Substitutions in a minibinder against a ribosomal subunit interface protein

The target was a ribosomal subunit interface protein from Chitinophagaceae, or possibly one domain of it. Its site spanned a face of β-sheet bearing both charged and aromatic side chains, the adjoining loops and a neighbouring helix.

Target sequence: MAFRFESMIIEIHAPHSEVNESILKPVKEKVLSFSHLIKDVVKAEIILREDATASPQESKVCEIRLTLYGDCLFVHRRSGSFNESACLAVDELERAVLLQAKLQHGLPDQITSTVKV

Starting minibinder, 94 residues: GVSLPVTYEVEGYTVEFSYSDFELYARLSVYDEDGELFSRLEGFQIRNGEYYDNFNDEELEVDTEEEALEEFLRRGRRRVRRRLRRLRERRRRS

In silico complex, binder last:
């Protein structure tokens, strides 16, 4: 019996927008990988929406909500394309995930060389 | 009322409550004593007069942006205190 730990649900919400889901595959794969960095991840919601009141260069918005037990991470980025906005948002989410990992796991002090390495 | 940014200290950490880029979100940015980013909370949204707490997936029932900002600050401070508590637990073990 081979079982990978996969407990995260990923939902994409892109009403009324023309987004090719295959373009989002690398984004989804990166988001899934965050479950290996922090524990208790329940769901990721990737929201792609257009802001018609903004300039074309800032009109394509990506928001990502990452739901954990007992906490929640939320990021947002915008640009002129949904693909770019999603990539930017995932990069921002990664920074938030790494900060969350420090809270959950107690990362080592960065200023000292590892003696036993 | 509330005029952003608002800055305060909690146990040696500096917390800034401000608008995010493009003024569609309110955020708390928490810096340690060395000025390094410790935590950032950007899930408090202001959109077309709708005030949404994305951390709790909840639309606020308030009438004004000022009321929303006051509630976002209250909720954000609570979340910051929770995250600081977890950091202190880690440090006690090391």

At the start, binder Tyr25 and Asn54 lay against Phe74 on the target's sheet, binder Phe38 met Leu103 on its helix, and binder Arg79 and Arg83 formed salt bridges with its Asp71. All structures and binding changes described here were computed, not measured.

Trial 1 made the substitution Gly43→Trp in a binder loop, where the glycine grazed target Phe74. Computationally, this variant bound very unfavorably compared with the running best, then the starting design. It could not be placed reliably on the target, perhaps because there was no room for an indole or because the loop needed glycine's backbone freedom.

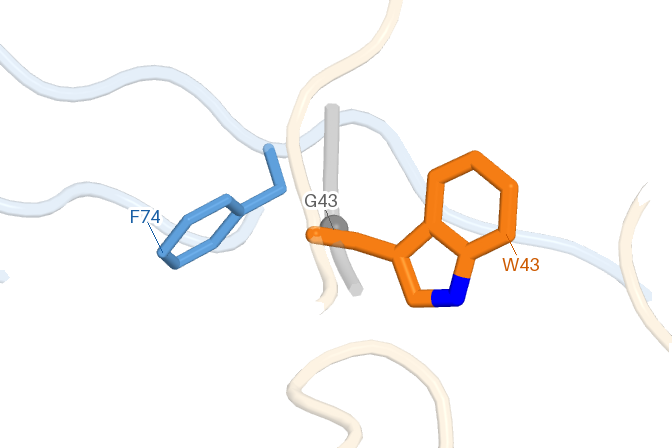
Gly43→Trp beside target Phe74, with the old side chain in gray, the new one in orange and target residues in blue. Here and below, any dashes link polar atoms that lie close in one sampled model; the discussion ignores those that don't recur across predictions.

Trial 2, Arg47→Trp, replaced a loop arginine that sat near the like charge of target Arg49. The substitution was likely a setback. Removing a repulsion might have helped, but no dependable pose emerged, so the contacts offered no explanation.

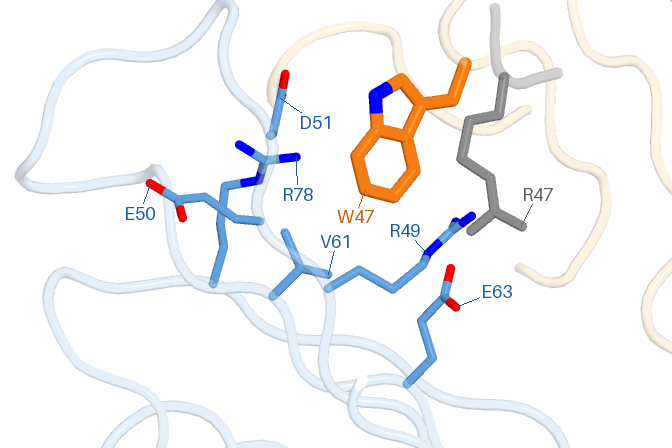
Arg47→Trp with nearby target residues, including Arg49, Asp51 and Glu63.

Trial 3 put Leu24→Arg in the third strand, where the leucine brushed target Asp51 and Arg78. With it in place, the binder was predicted to outbind the running best, and the substitution was kept. Arg24 made no lasting contact itself, but binder Glu23 gained a salt bridge to target Arg49 while also coming up against Asp51. A polar side chain may have suited this charged edge better than leucine.

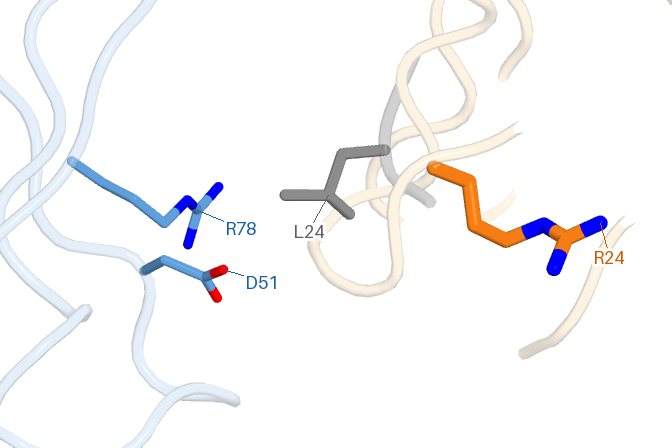
Leu24→Arg near target Asp51 and Arg78.

Trial 4 combined Phe22→Lys and Arg79→Phe. The loop phenylalanine rested on target Ala54, Glu58 and Arg78, while the helical arginine paired with target Asp71 and hydrogen-bonded to the Cys72 backbone. In the computation, this variant bound far less favorably than the running best. Both new side chains only skimmed the target, the binder shifted, and its Glu23 lost its contacts. Phenylalanine could not replace a salt bridge, but either substitution may have contributed.

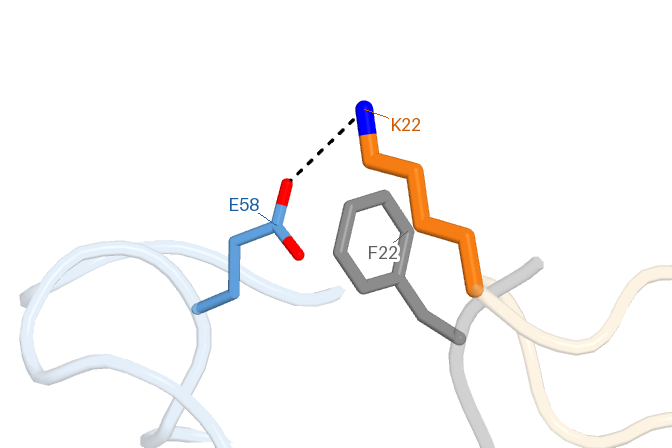
Phe22→Lys near target Glu58, with the old binder laid onto the new pose.

Trial 5 took Phe22→Lys alone, removing the same ring from target Ala54, Glu58 and Arg78. It was a predicted setback, though a smaller one than the pair. Lys22 found no stable partner, and binder Glu23 again let go of target Arg49 and Asp51. In this background, the ring's packing probably steadied the loop.

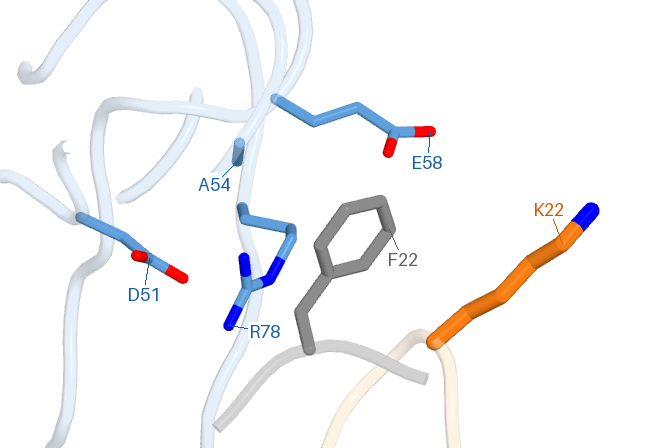
Phe22→Lys among target Asp51, Ala54, Glu58 and Arg78.

Trial 6, Phe38→Gly, removed the fourth-strand ring that lay on target Leu103. With glycine there, the binder was predicted to underperform the running best badly. The contact vanished, the pose moved, binder Glu23 lost its partners, and binder Arg40 approached the like charge of target Arg77. The ring was probably a hydrophobic anchor, and glycine may also have loosened the strand.

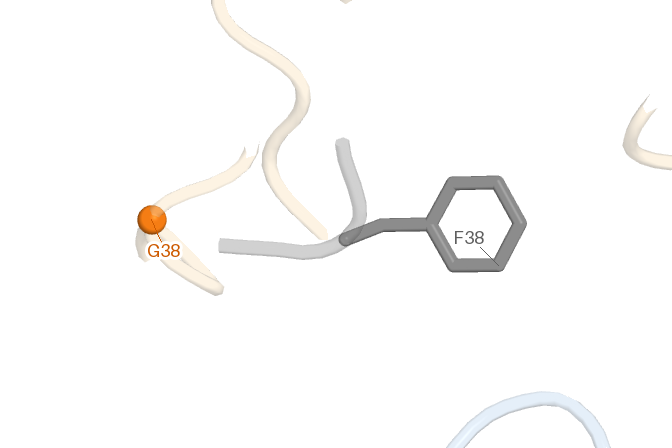
Phe38→Gly, with the old binder laid onto the new pose and no target residue close enough to draw.

Trial 7 made Asn54→Pro and Asp57→Asn in one loop. Asn54 touched target Phe74 and made a backbone hydrogen bond to target Arg65, with which Asp57 formed a salt bridge. Computationally, the variant bound very unfavorably compared with the running best. No reliable pose remained. Proline, which lacks an amide hydrogen and restricts the backbone, may have distorted the loop, but it was not tested alone.

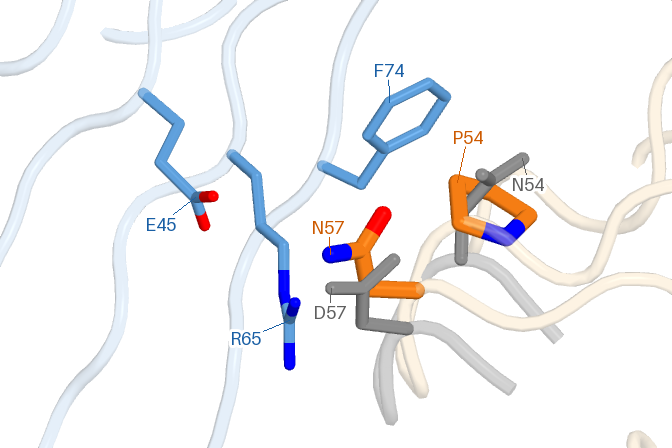
Asn54→Pro and Asp57→Asn near target Glu45, Arg65 and Phe74.

Trial 8 introduced Arg91→Leu near the end of the binder's helix, where the arginine had no regular contact with the target. It was likely an improvement and was carried forward. Leu91 also stayed clear of the target. Elsewhere, binder Arg83 gained packing on target Asp71, while binder Arg79 and Arg90 lost hydrogen bonds to the target's backbone. These rearrangements did not explain the gain.

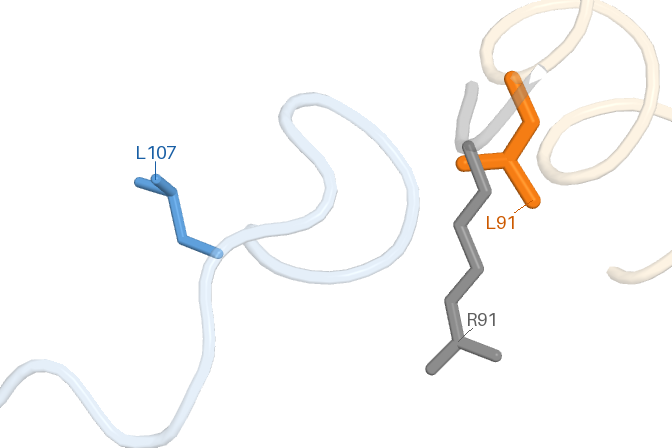
Arg91→Leu with target Leu107.

Trial 9 paired two loop substitutions, Leu37→Gly and Arg47→Ala. Leu37 leaned on target Leu99, and Arg47 still lay near target Arg49. With both in place, the binder was predicted to fall far short of the running best. Its position on the target became uncertain. Lost hydrophobic packing was a plausible cause, although replacing Arg47 alone had also hurt in trial 2.

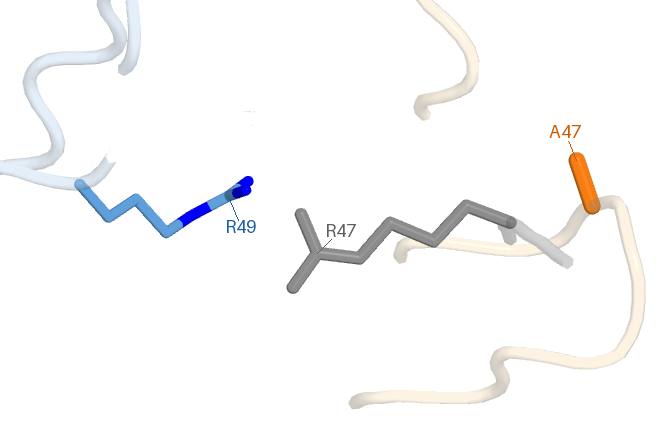
Arg47→Ala near target Arg49, with the variant laid onto the earlier design's pose.

Trial 10 combined Ser39→Tyr, at a fourth-strand position just reaching target Leu99, with Arg90→Asp, at a helical position resting on target Gln104. Computed binding was much less favorable than for the running best. Binder Tyr39 and Phe38 now covered Leu99 in place of Leu37, Asp90 hardly reached the target, and binder Arg83 lost its hydrogen bond to target Cys72 and its packing on Asp71. The new packing apparently did not repay what was lost.

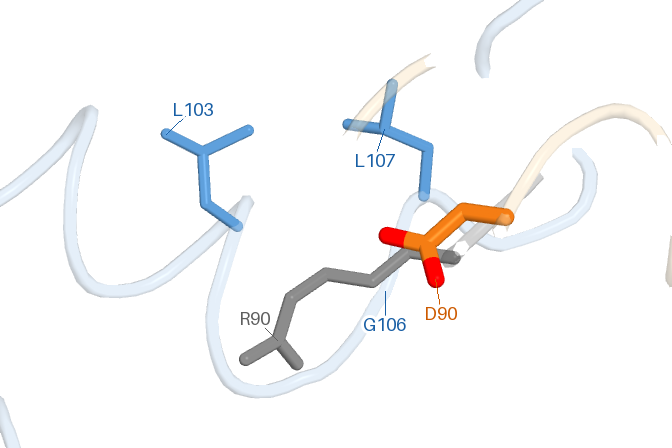
Arg90→Asp near target Leu103, Gly106 and Leu107, with the old binder laid onto the new pose.

Trial 11 made Arg40→Val and Asn54→Met. Arg40, in the fourth strand, formed a salt bridge with target Glu92, and Asn54 contacted target Arg65 and Phe74. The pair was likely a large setback. Met54 preserved the asparagine's contacts, whereas Val40 only grazed target Leu99. Binder Tyr25 also lost a hydrogen bond to target Arg49, although binder Arg24 gained a salt bridge to target Asp51. The broken Glu92 pairing was a reasonable suspect, but it was not isolated.

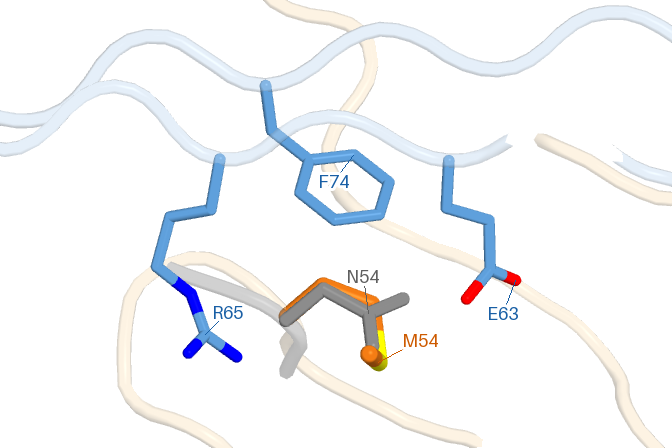
Asn54→Met beside target Glu63, Arg65 and Phe74.

Trial 12 returned to Phe22→Lys, with the ring now resting only on target Glu58. With lysine in place, the modelled binder appeared to match the running best, which was retained. Lys22 lay along Glu58 and formed a salt bridge with it, and the backbone of binder Glu23 hydrogen-bonded to target Arg78. With less ring packing to lose than in trial 5, the exchange was probably about even.

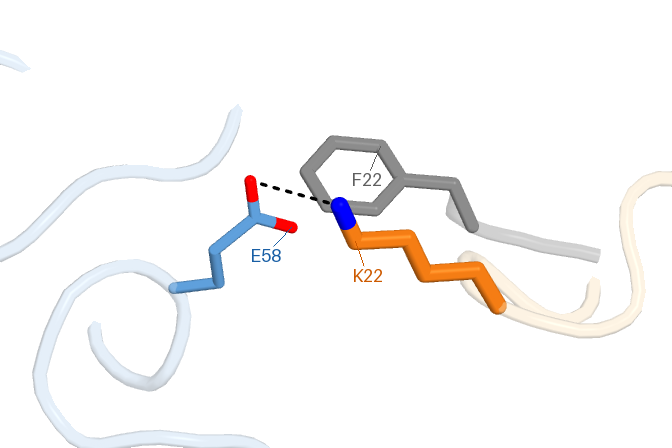
Phe22→Lys beside target Glu58.

Trial 13 combined Gln45→Asp in a loop with Leu87→Trp in the helix. The glutamine lightly touched target Arg49 and Glu63, as the leucine did target Leu103. Computationally, the variant bound far less favorably than the running best. Asp45 paired with Arg49 but sat close to the negative Glu63, while Trp87 spread over target Lys102, Leu103 and Pro108. Charge repulsion or the indole's bulk may have outweighed the added contacts.

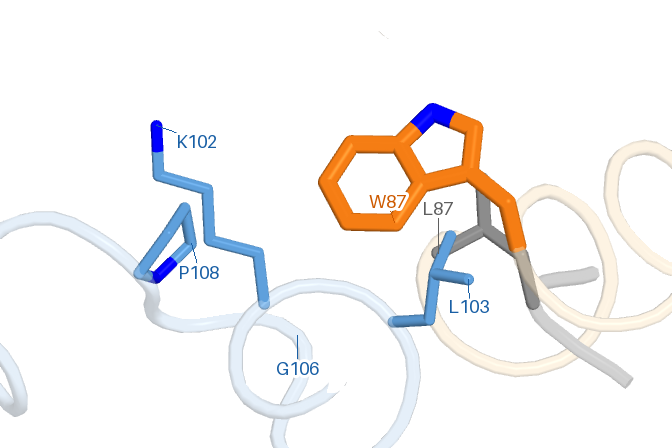
Leu87→Trp among target Lys102, Leu103, Gly106 and Pro108.

Trial 14, Asp57→Trp, replaced the loop aspartate that paired with target Arg65. It was likely a wash and was not kept. Trp57 hydrogen-bonded to target Glu45 and lay across Ile47, Arg65 and Phe74, and the backbone hydrogen bond to Arg65 passed from binder Asn54 to Phe55. The broader packing seemed only to offset the cost of rearranging the loop's contacts.

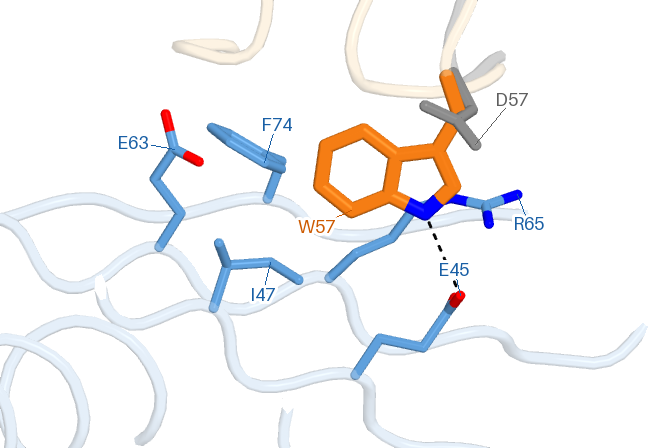
Asp57→Trp with target Glu45, Ile47, Glu63, Arg65 and Phe74.

Trial 15 joined Phe17→Ala, at a second-strand position off the interface, with Asp57→Asn, again at the partner of target Arg65. With both in place, the binder was predicted to outbind the running best, and both were carried forward. Ala17 stayed out of contact, while Asn57 held Arg65 through packing and a hydrogen bond. Binder Arg24 engaged target Asp51 and Thr53, albeit near Arg78, and binder Arg47 no longer crowded target Arg49. A charge at position 57 seemed dispensable, though neither substitution could be credited alone.

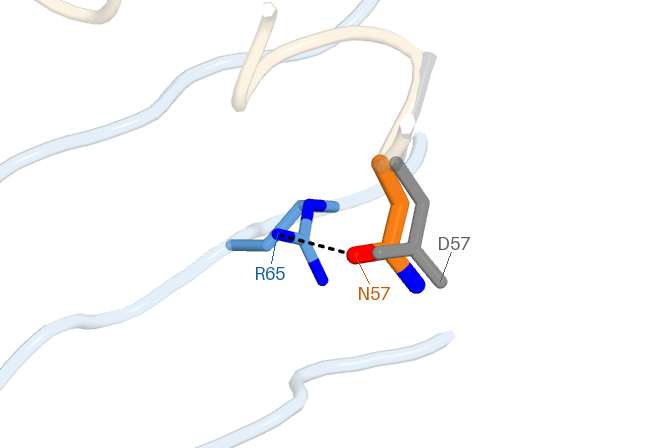
Asp57→Asn beside target Arg65.

Trial 16 combined Phe22→Lys, at the ring lying on target Glu58, with Glu36→Asp, at a loop position without a consistent target partner. Computationally, this variant bound favorably compared with the running best and replaced it. Lys22 again paired with Glu58, Asp36 remained free, and binder Asp21 settled against target His76 and Arg78, forming a salt bridge with the latter. These neighbouring charge pairs may explain the gain, but the difference from trial 12 could reflect Asp36 or the altered background.

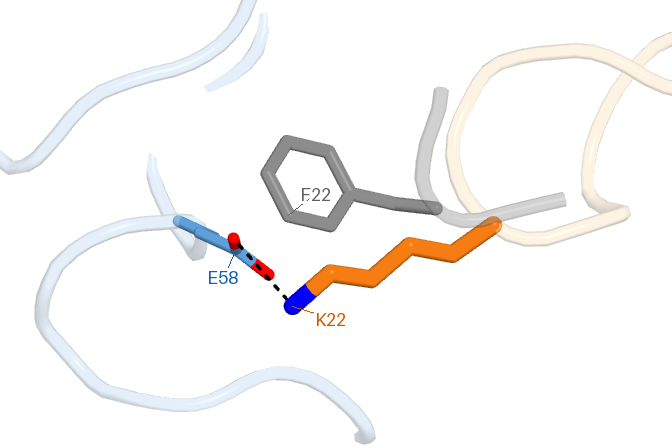
Phe22→Lys and target Glu58.

Trial 17 made Arg24→Val and Arg83→Lys. Arg24 paired with target Asp51 and lay against Arg78, while the helical Arg83 bridged target Asp71, Leu103 and the Cys72 backbone. The pair was likely a major setback. Val24 lost the salt bridge, and binder Asp21 came away from target His76 and Arg78. Lys83 kept the Asp71 salt bridge and hydrogen-bonded to target Gln100, but gave up the packing and the backbone bond. Arginine's reach and broad guanidinium group probably mattered at one or both positions.

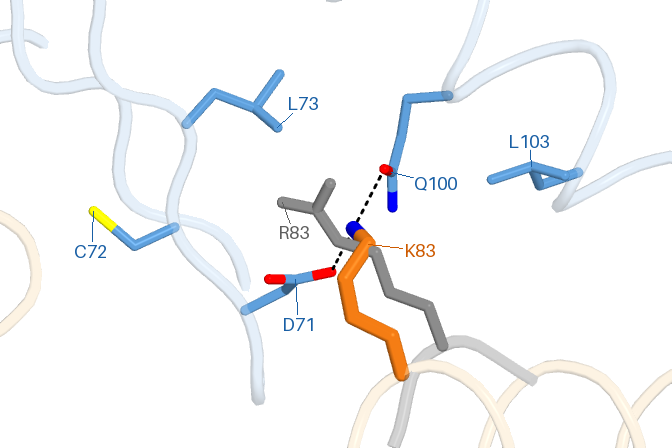
Arg83→Lys among target Asp71, Cys72, Leu73, Gln100 and Leu103.

The best design overall came from trial 16 and was predicted to bind far better than the start. It carried Phe17→Ala, Phe22→Lys, Leu24→Arg, Glu36→Asp, Asp57→Asn and Arg91→Leu.

Final sequence: GVSLPVTYEVEGYTVEASYSDKERYARLSVYDEDGDLFSRLEGFQIRNGEYYDNFNNEELEVDTEEEALEEFLRRGRRRVRRRLRRLRERLRRS

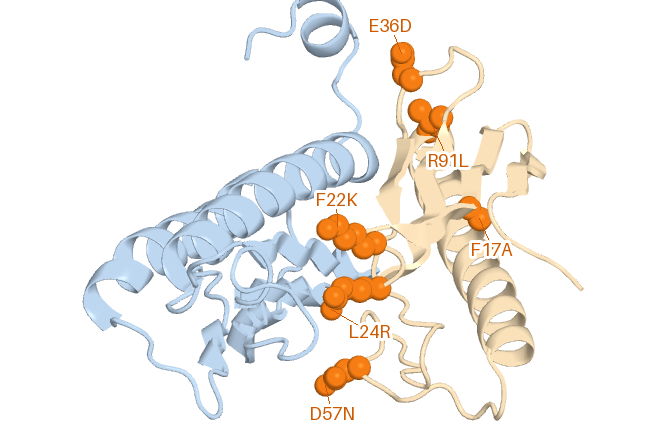
The final complex, with the target in pale blue, the binder in pale orange and side chains that differ from the start as orange spheres.

Taken together, the predictions favored a hydrophobic centre bordered by matched charges. On the target's helix, Leu99 and Leu103 called for substantial nonpolar side chains such as binder Leu37 and Phe38. On its sheet, Phe74 was covered by binder Asn54 and the aromatic Tyr25 and Phe55, although those rings were never varied. Target Arg65 was well served by the backbone of binder residue 54 and a neutral hydrogen-bonding residue at 57. Around the rim, the favored design set binder Asp21 against target Arg78, Lys22 against Glu58, Arg24 against Asp51, and Arg79 and Arg83 against Asp71, with Arg90 reaching the end of the target's helix. The value of Lys22 depended on the surrounding sequence.

The predictions argued against glycine at binder position 38 and tryptophan at 43 or 47. Less certainly, because these changes came in pairs, they also disfavored proline at 54, an acid at 45 together with tryptophan at 87, and giving up Leu37 or the arginines at 24, 40, 79, 83 and 90. Adding a bulky side chain for more contact did not by itself improve predicted binding.